# Mutating a nanobody against a Sel1 repeat protein

The target was a Sel1 repeat-containing protein from Chromatiales, possibly one domain of a longer chain: MDLTHWADIGEPMAQGELGLMLLQAGQPERAIHWLEQAAKREDPDAMHWLGRCYICGEGVEADESLGLSWITRAAARGHLISQRQVAELGV

The starting binder was a nanobody (VHH): QVQLQESGGGLVQAGGSLRLSCAVSGITFSISKYYWYRQAPGKQRELVAIIYPNQPPRYADSAKGRFTISRDNTKNTVYLQMDNLKPEDTAVYYCNALDDDGYYWGQGTQVTVSS

Predicted structure:
Amino acid sequence: MDLTHWADIGEPMAQGELGLMLLQAGQPERAIHWLEQAAKREDPDAMHWLGRCYICGEGVEADESLGLSWITRAAARGHLISQRQVAELGV
Amino acid sequence: QVQLQESGGGLVQAGGSLRLSCAVSGITFSISKYYWYRQAPGKQRELVAIIYPNQPPRYADSAKGRFTISRDNTKNTVYLQMDNLKPEDTAVYYCNALDDDGYYWGQGTQVTVSS
């Protein structure tokens, strides 16, 4: 898979995976670009990790409310880790 | 405490098959996402396949039609079935996990395909 190629032409899962790879490489500002594009297309992983970035201020100015909103939306889209996290907040 | 232990590599002739395994512990296996990467000598590490907990798997173009990623939630193990192997598949293959706490890598297993 040419991840960069597929992300450049707008494939949402590829955009999410590229964003995640950039986060792990210590480039969160670049990661935000890709995560936002994938999250707007409702890729659940991208929604979750974008939410994490806002909560922690990674690559963006921290905004906990916006971050929790993204995680809640990821849970609604079937993201299993987000669903566990949302359930834990309800406790 | 997260551990990823790859196995199943070895020497095989072109056209042959291997099945790689990645035994996972220390995370909730069934809700995590897993990857296989490979790195040939002198080359950059490249993605081979991704398996999601609740979506279809994805493959690099070089792997499509020949490799199959799968998981067994009862054994906490991820697999990579590699068929019709070619010399250019020679590399160290790495298992990788993405969990809420971060990325985790195994040590790698060597696959060598002779012509």

The site was mostly helical. The target offered acidic side chains at E11, E17 and D45, hydrophobic surface at M13, W49, L80 and I81, and basic side chains at R52 and R84. Residues are numbered sequentially along each chain, not by an antibody scheme. All structures and binding effects here came from computation, and none was measured.

## CDR1 and the acidic patch

The first mutant was K33->R in the binder's CDR1, where lysine formed salt bridges with target E17 and D45. Predicted binding fell sharply from that of the starting design. The mutant had no reliable pose. Arginine kept the charge, so its broader tip may have fitted poorly between the acids.

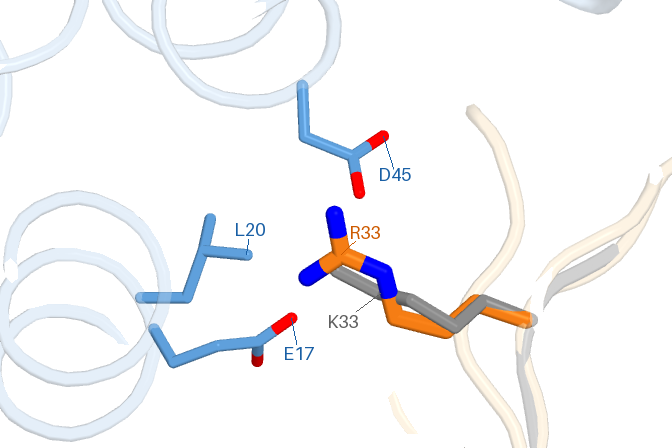
K33->R laid onto the starting pose near target E17, L20 and D45, with the old side chain gray, the new one orange and target residues blue. Dashes in these pictures mark polar contacts in a single prediction; the description keeps to bonds found in a majority of the models.

K33->E put an acid in place of the same bridging lysine. Its computed affinity came out far behind the starting design, and again no dependable pose emerged. Target E17 and D45 probably repelled the carboxylate.

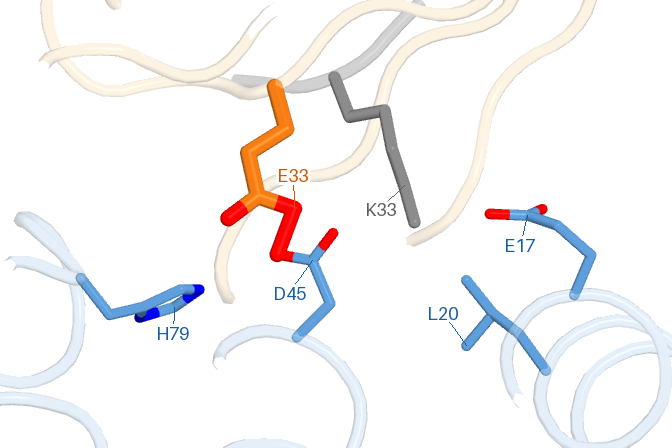
K33->E with target E17, L20, D45 and H79.

## Along CDR2

Y59->L replaced a binder CDR2 tyrosine that had no steady contact with the target. This form was predicted to perform better than the starting design and became the best design so far. Leucine made no lasting contact either, but binder K33 now packed against target D45, and binder Y103 against target L23 and W49. Any benefit was presumably indirect.

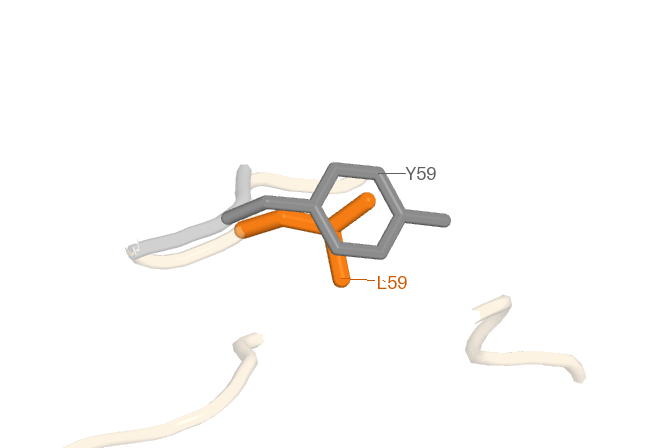
Y59->L, with no target residue close enough to be drawn.

R58->L removed a binder arginine that formed a salt bridge with target E11 and lay against A14. The predicted effect on binding was positive, and the mutation was carried forward with Y59->L. Leucine settled against target M13. Elsewhere, binder Q55 gained a hydrogen bond to target D43, binder Y52 packed on target D45, and binder D100 on target R52, while binder N54 left target L80 and Y103 lost its recent gains. Nonpolar contact and the accompanying adjustments apparently outweighed the salt bridge.

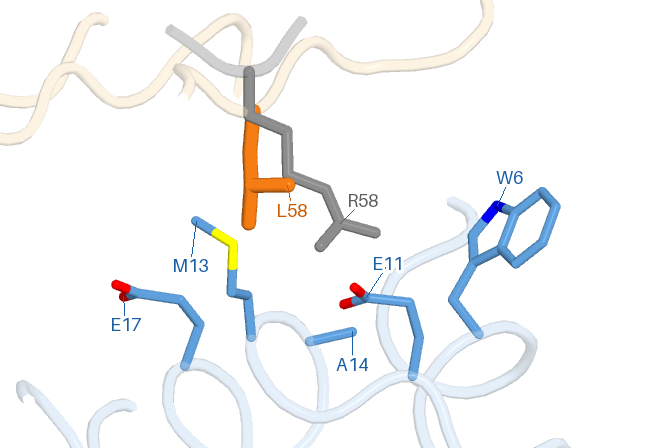
R58->L with target W6, E11, M13, A14 and E17.

Q55->Y changed the binder glutamine that now hydrogen-bonded to target D43 and rested on M13 and P44. Modelled binding was far down on the best design so far. Tyrosine kept only the P44 contact, and binder Y52 came off target D45. The large ring probably could not place a hydrogen-bond donor where the amide had.

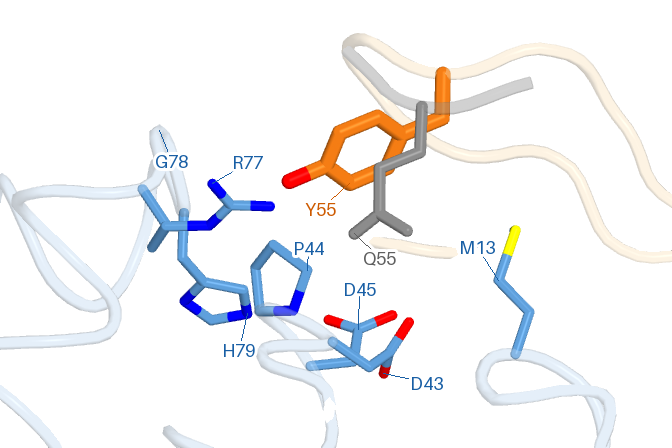
Q55->Y with target M13, D43, P44, D45, R77, G78 and H79.

## The charged contacts of CDR1 and CDR3

K33->R was tried again, now alongside L58 and L59, with the lysine still bridging target E17 and D45 and also packing on D45. Its predicted affinity came out far behind the best design so far. No credible pose was found in this background either, suggesting that the site needed lysine's shape as well as its charge.

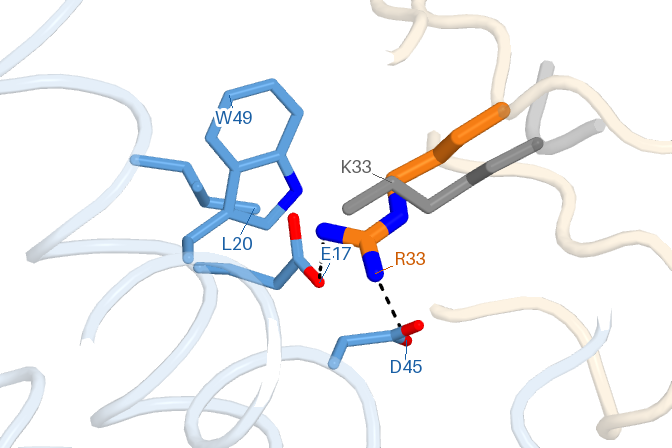
K33->R with target E17, L20, D45 and W49.

D100->Y altered the binder's CDR3, where aspartate hydrogen-bonded to target H48 and Q85, packed on R52, and bonded to R52 through the backbone. This form was computed to perform much worse than the best design so far. Tyrosine kept the backbone bond and leaned on target I81, but the H48 and Q85 bonds disappeared, as did several CDR2 contacts. A bulky neutral ring seemed a poor match for this polar, basic patch.

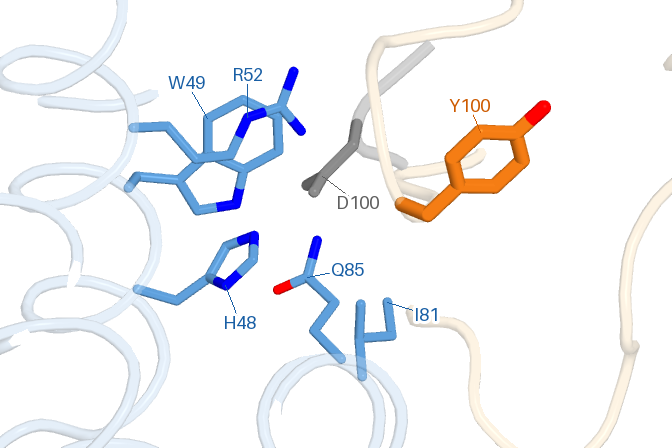
D100->Y with target H48, W49, R52, I81 and Q85.

Y103->L replaced the binder CDR3 tyrosine that lay against target Q24. The expected effect on binding, relative to the best design so far, was negative. Leucine only grazed Q24, and binder L98 lost target L20. Binder D100 traded its H48 bond and R52 packing for contact with target I81 and a salt bridge to R84. The ring's reach may have helped seat the whole loop.

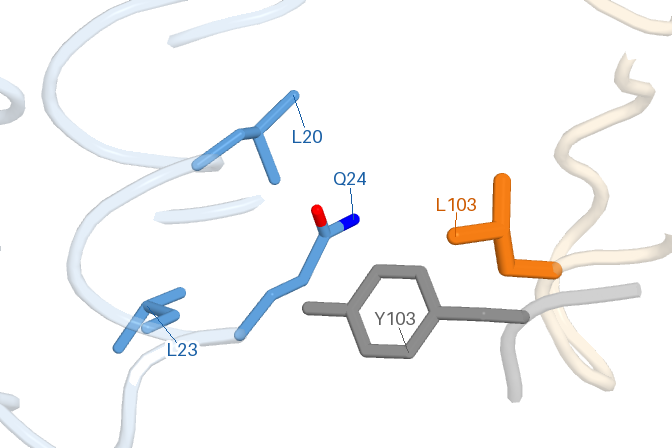
Y103->L with target L20, L23 and Q24.

D100->E lengthened the binder acid that contacted target H48, R52 and Q85. Predicted binding was about level with the best design so far, and the mutation was not kept. Glutamate held the R52 backbone bond and the Q85 bond, lost H48, and formed a salt bridge with target R84. Binder I31 came off target R84, and binder L98 off target L20. Gains and losses appeared to cancel.

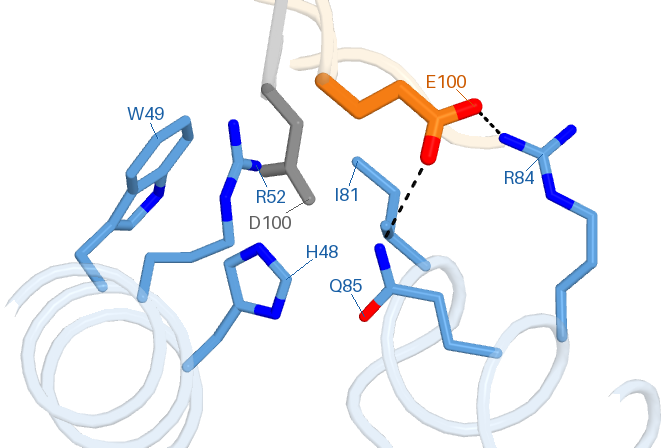
D100->E with target H48, W49, R52, I81, R84 and Q85.

## Polar and nonpolar contacts in CDR2 and CDR3

Y52->E replaced a binder CDR2 tyrosine that packed on target M13 and D45 and hydrogen-bonded to E17. In the prediction, its affinity trailed the best design so far by a wide margin. No convincing pose remained. Losing the ring and bringing a negative charge toward the target's acids probably both contributed.

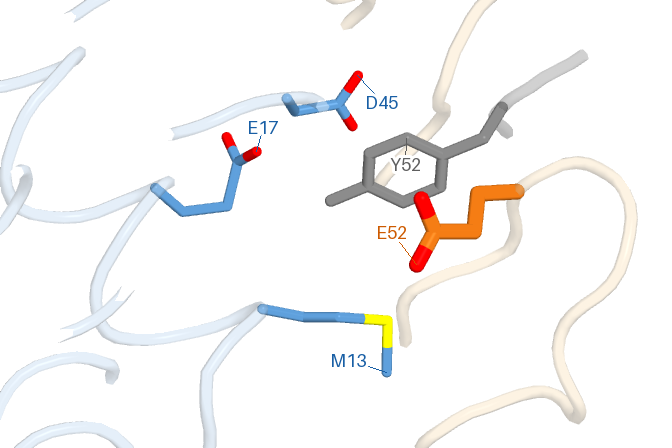
Y52->E with target M13, E17 and D45.

D100->Q put a neutral amide in place of the binder aspartate beside target H48, R52 and Q85. This form was modelled as performing worse than the best design so far. Only its backbone bond to R52 survived, and binder K33, L58 and L98 each lost some packing. Since the similarly sized glutamate had been tolerated, negative charge likely mattered here.

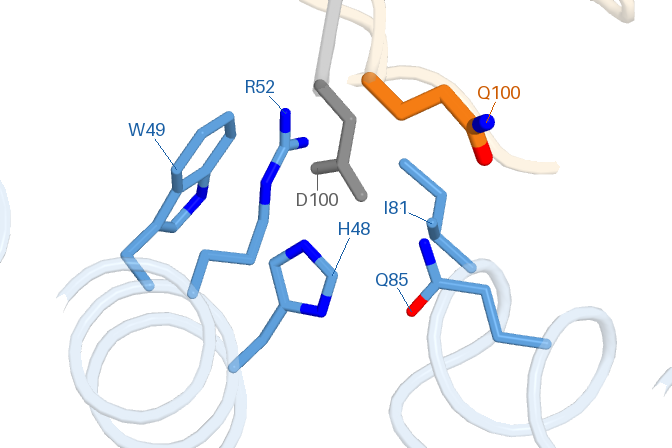
D100->Q with target H48, W49, R52, I81 and Q85.

Q55->M exchanged the binder glutamine touching target M13, P44 and D43 for a nonpolar chain of similar length. The computed effect on binding was strongly negative against the best design so far. Methionine touched only M13, and binder Y52, L58 and D100 lost packing. As with tyrosine, the missing D43 hydrogen bond was a plausible cause.

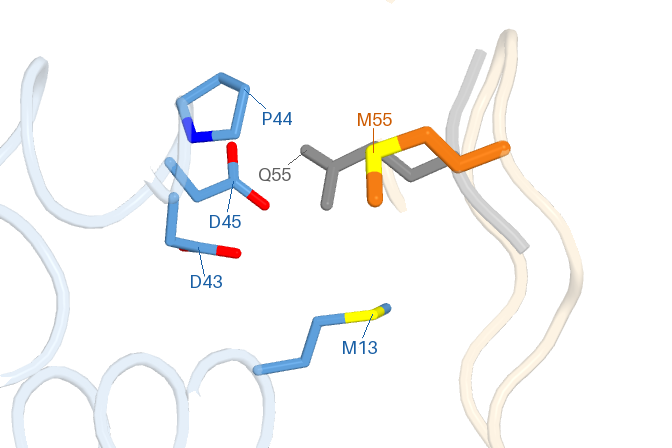
Q55->M with target M13, D43, P44 and D45.

L98->G removed the binder CDR3 side chain that sat against target L20 and W49. Predicted binding dropped far below the best design so far. Glycine made no steady contact. Binder Y103 picked up both target residues, but binder Y52 lost target D45 and binder Q55 lost target D43. The tyrosine apparently could not stand in for leucine, and glycine may also have loosened the loop.

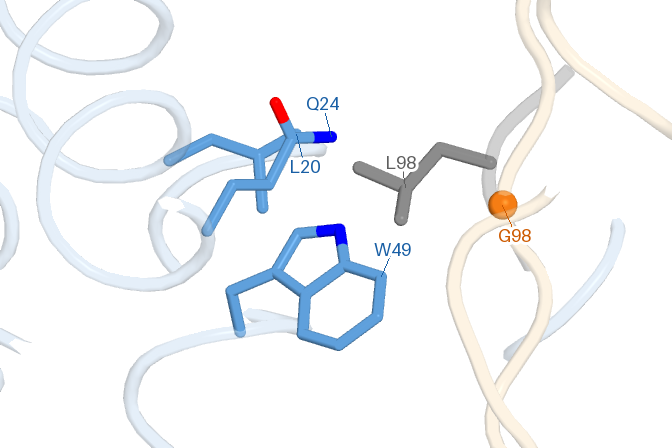
L98->G with target L20, Q24 and W49.

## Around target E17, Q24 and D43

I50->V trimmed a methyl group from a binder CDR2 residue that packed on target E17. Its predicted affinity came out ahead, and V50 joined L58 and L59 in the best design so far. Valine still rested on E17, and binder framework residue D61 gained a backbone hydrogen bond to target D2. The smaller side chain may have let the nanobody sit closer.

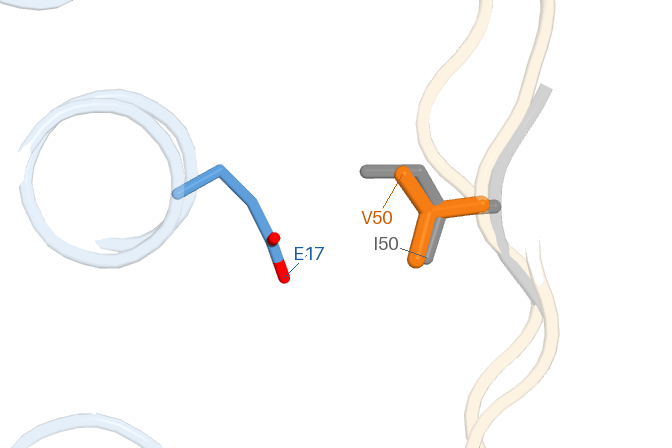
I50->V with target E17.

Y35->F took the hydroxyl off a binder CDR1 tyrosine that both hydrogen-bonded to target E17 and packed against it. This form was expected to perform far worse than the best design so far. It gave no trustworthy pose. Because the ring was retained, the result pointed to the hydroxyl's bond with E17.

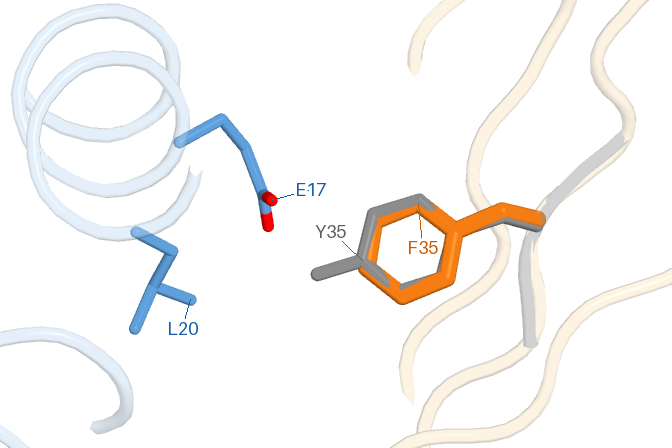
Y35->F laid onto the earlier design's pose, with target E17 and L20.

Y35->H offered target E17 a smaller polar ring in place of the same tyrosine. The modelled effect on binding was strongly negative relative to the best design so far. Histidine kept a hydrogen bond to E17 but no longer packed on it, and binder Y52 and D100 lost contacts. A donor alone seemed insufficient without tyrosine's size and reach.

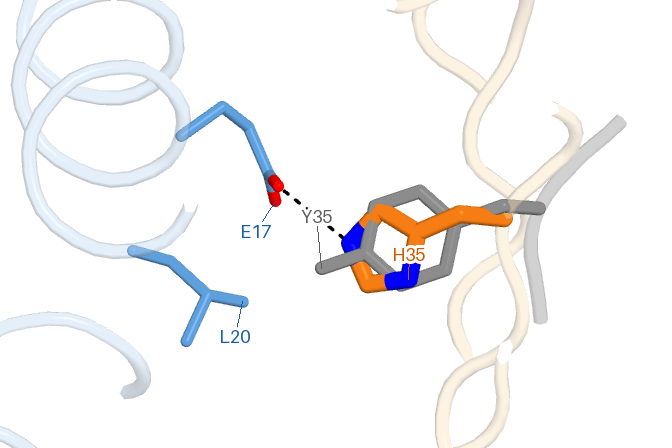
Y35->H with target E17 and L20.

N96->S shortened a binder CDR3 residue that only brushed target Q24. Computed binding was essentially flat against the best design so far, and the mutation was not retained. Serine had no steady contact. Elsewhere, binder L58 and D61 reached target M1 and binder Q55 bonded to the backbone of target D45, while binder T28 lost its bond to target R84 and D61 drew away from target D2. Asparagine had probably contributed little directly.

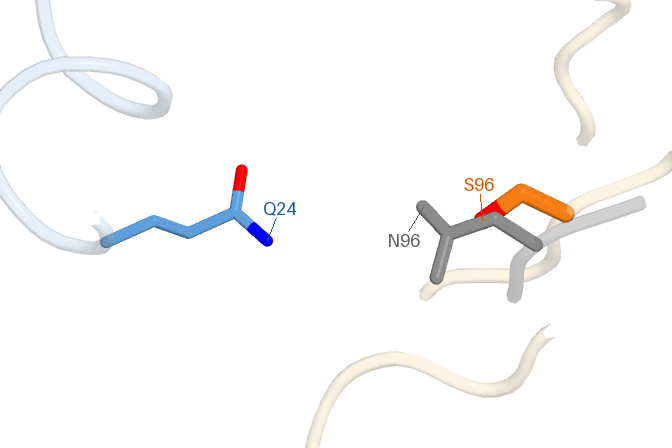
N96->S with target Q24.

Y52->D placed a short acid where the binder tyrosine met target M13, E17 and D45. Its predicted affinity came out well behind the best design so far, by a large margin. As with glutamate, no reliable pose appeared. Neither mutant separated the cost of losing the ring from that of charge repulsion.

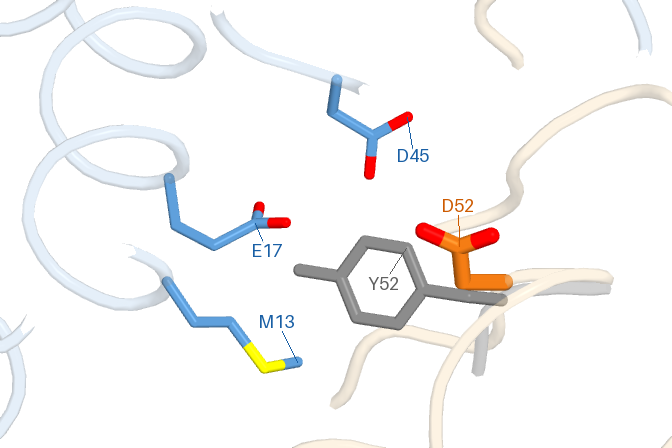
Y52->D with target M13, E17 and D45.

Q55->I put a branched hydrophobic residue in place of the binder glutamine bonded to target D43. This form was predicted to perform much worse than the best design so far and could not be placed with confidence. Isoleucine cannot donate a side-chain hydrogen bond, consistent with the loss of D43 contact seen with tyrosine and methionine.

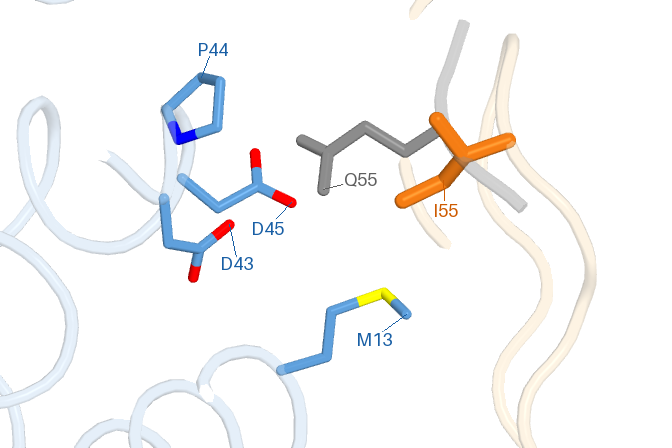
Q55->I with target M13, D43, P44 and D45.

## What the target wanted

The best design overall carried I50->V, R58->L and Y59->L: QVQLQESGGGLVQAGGSLRLSCAVSGITFSISKYYWYRQAPGKQRELVAVIYPNQPPLLADSAKGRFTISRDNTKNTVYLQMDNLKPEDTAVYYCNALDDDGYYWGQGTQVTVSS

It was predicted to bind far better than the starting design, although confidence in its modelled interface was only moderate.

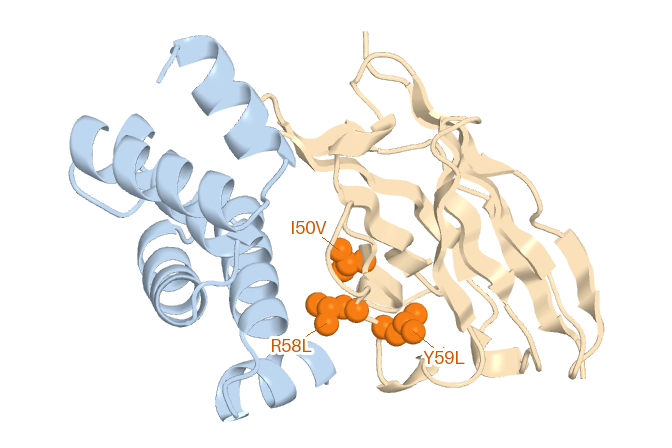
The whole final complex, with the target pale blue, the binder pale orange and the side chains that differ from the start as orange spheres.

Around target E17 and D45, the predictions favored lysine at binder position 33 and tyrosines at 35 and 52, supplying positive charge, hydrogen bonds and packing. They favored glutamine at binder 55 for target D43, leucine at binder 98 for target L20 and W49, and tyrosine at binder 103 for target Q24. Binder 100 suited either acid, facing target H48, R52, R84 and Q85. The predicted gains came from modest aliphatic residues on the binder: V50 against target E17, L58 against target M13, and L59 without direct contact. Binder T28, I31, P53 and N54 contacted the target's G78 to R84 stretch but were never mutated.

On the binder, the predictions argued against arginine or glutamate at 33, acids at 52, phenylalanine or histidine at 35, and hydrophobic or aromatic residues at 55. They also disfavored glycine at 98, leucine at 103, and the neutral replacements tried at 100.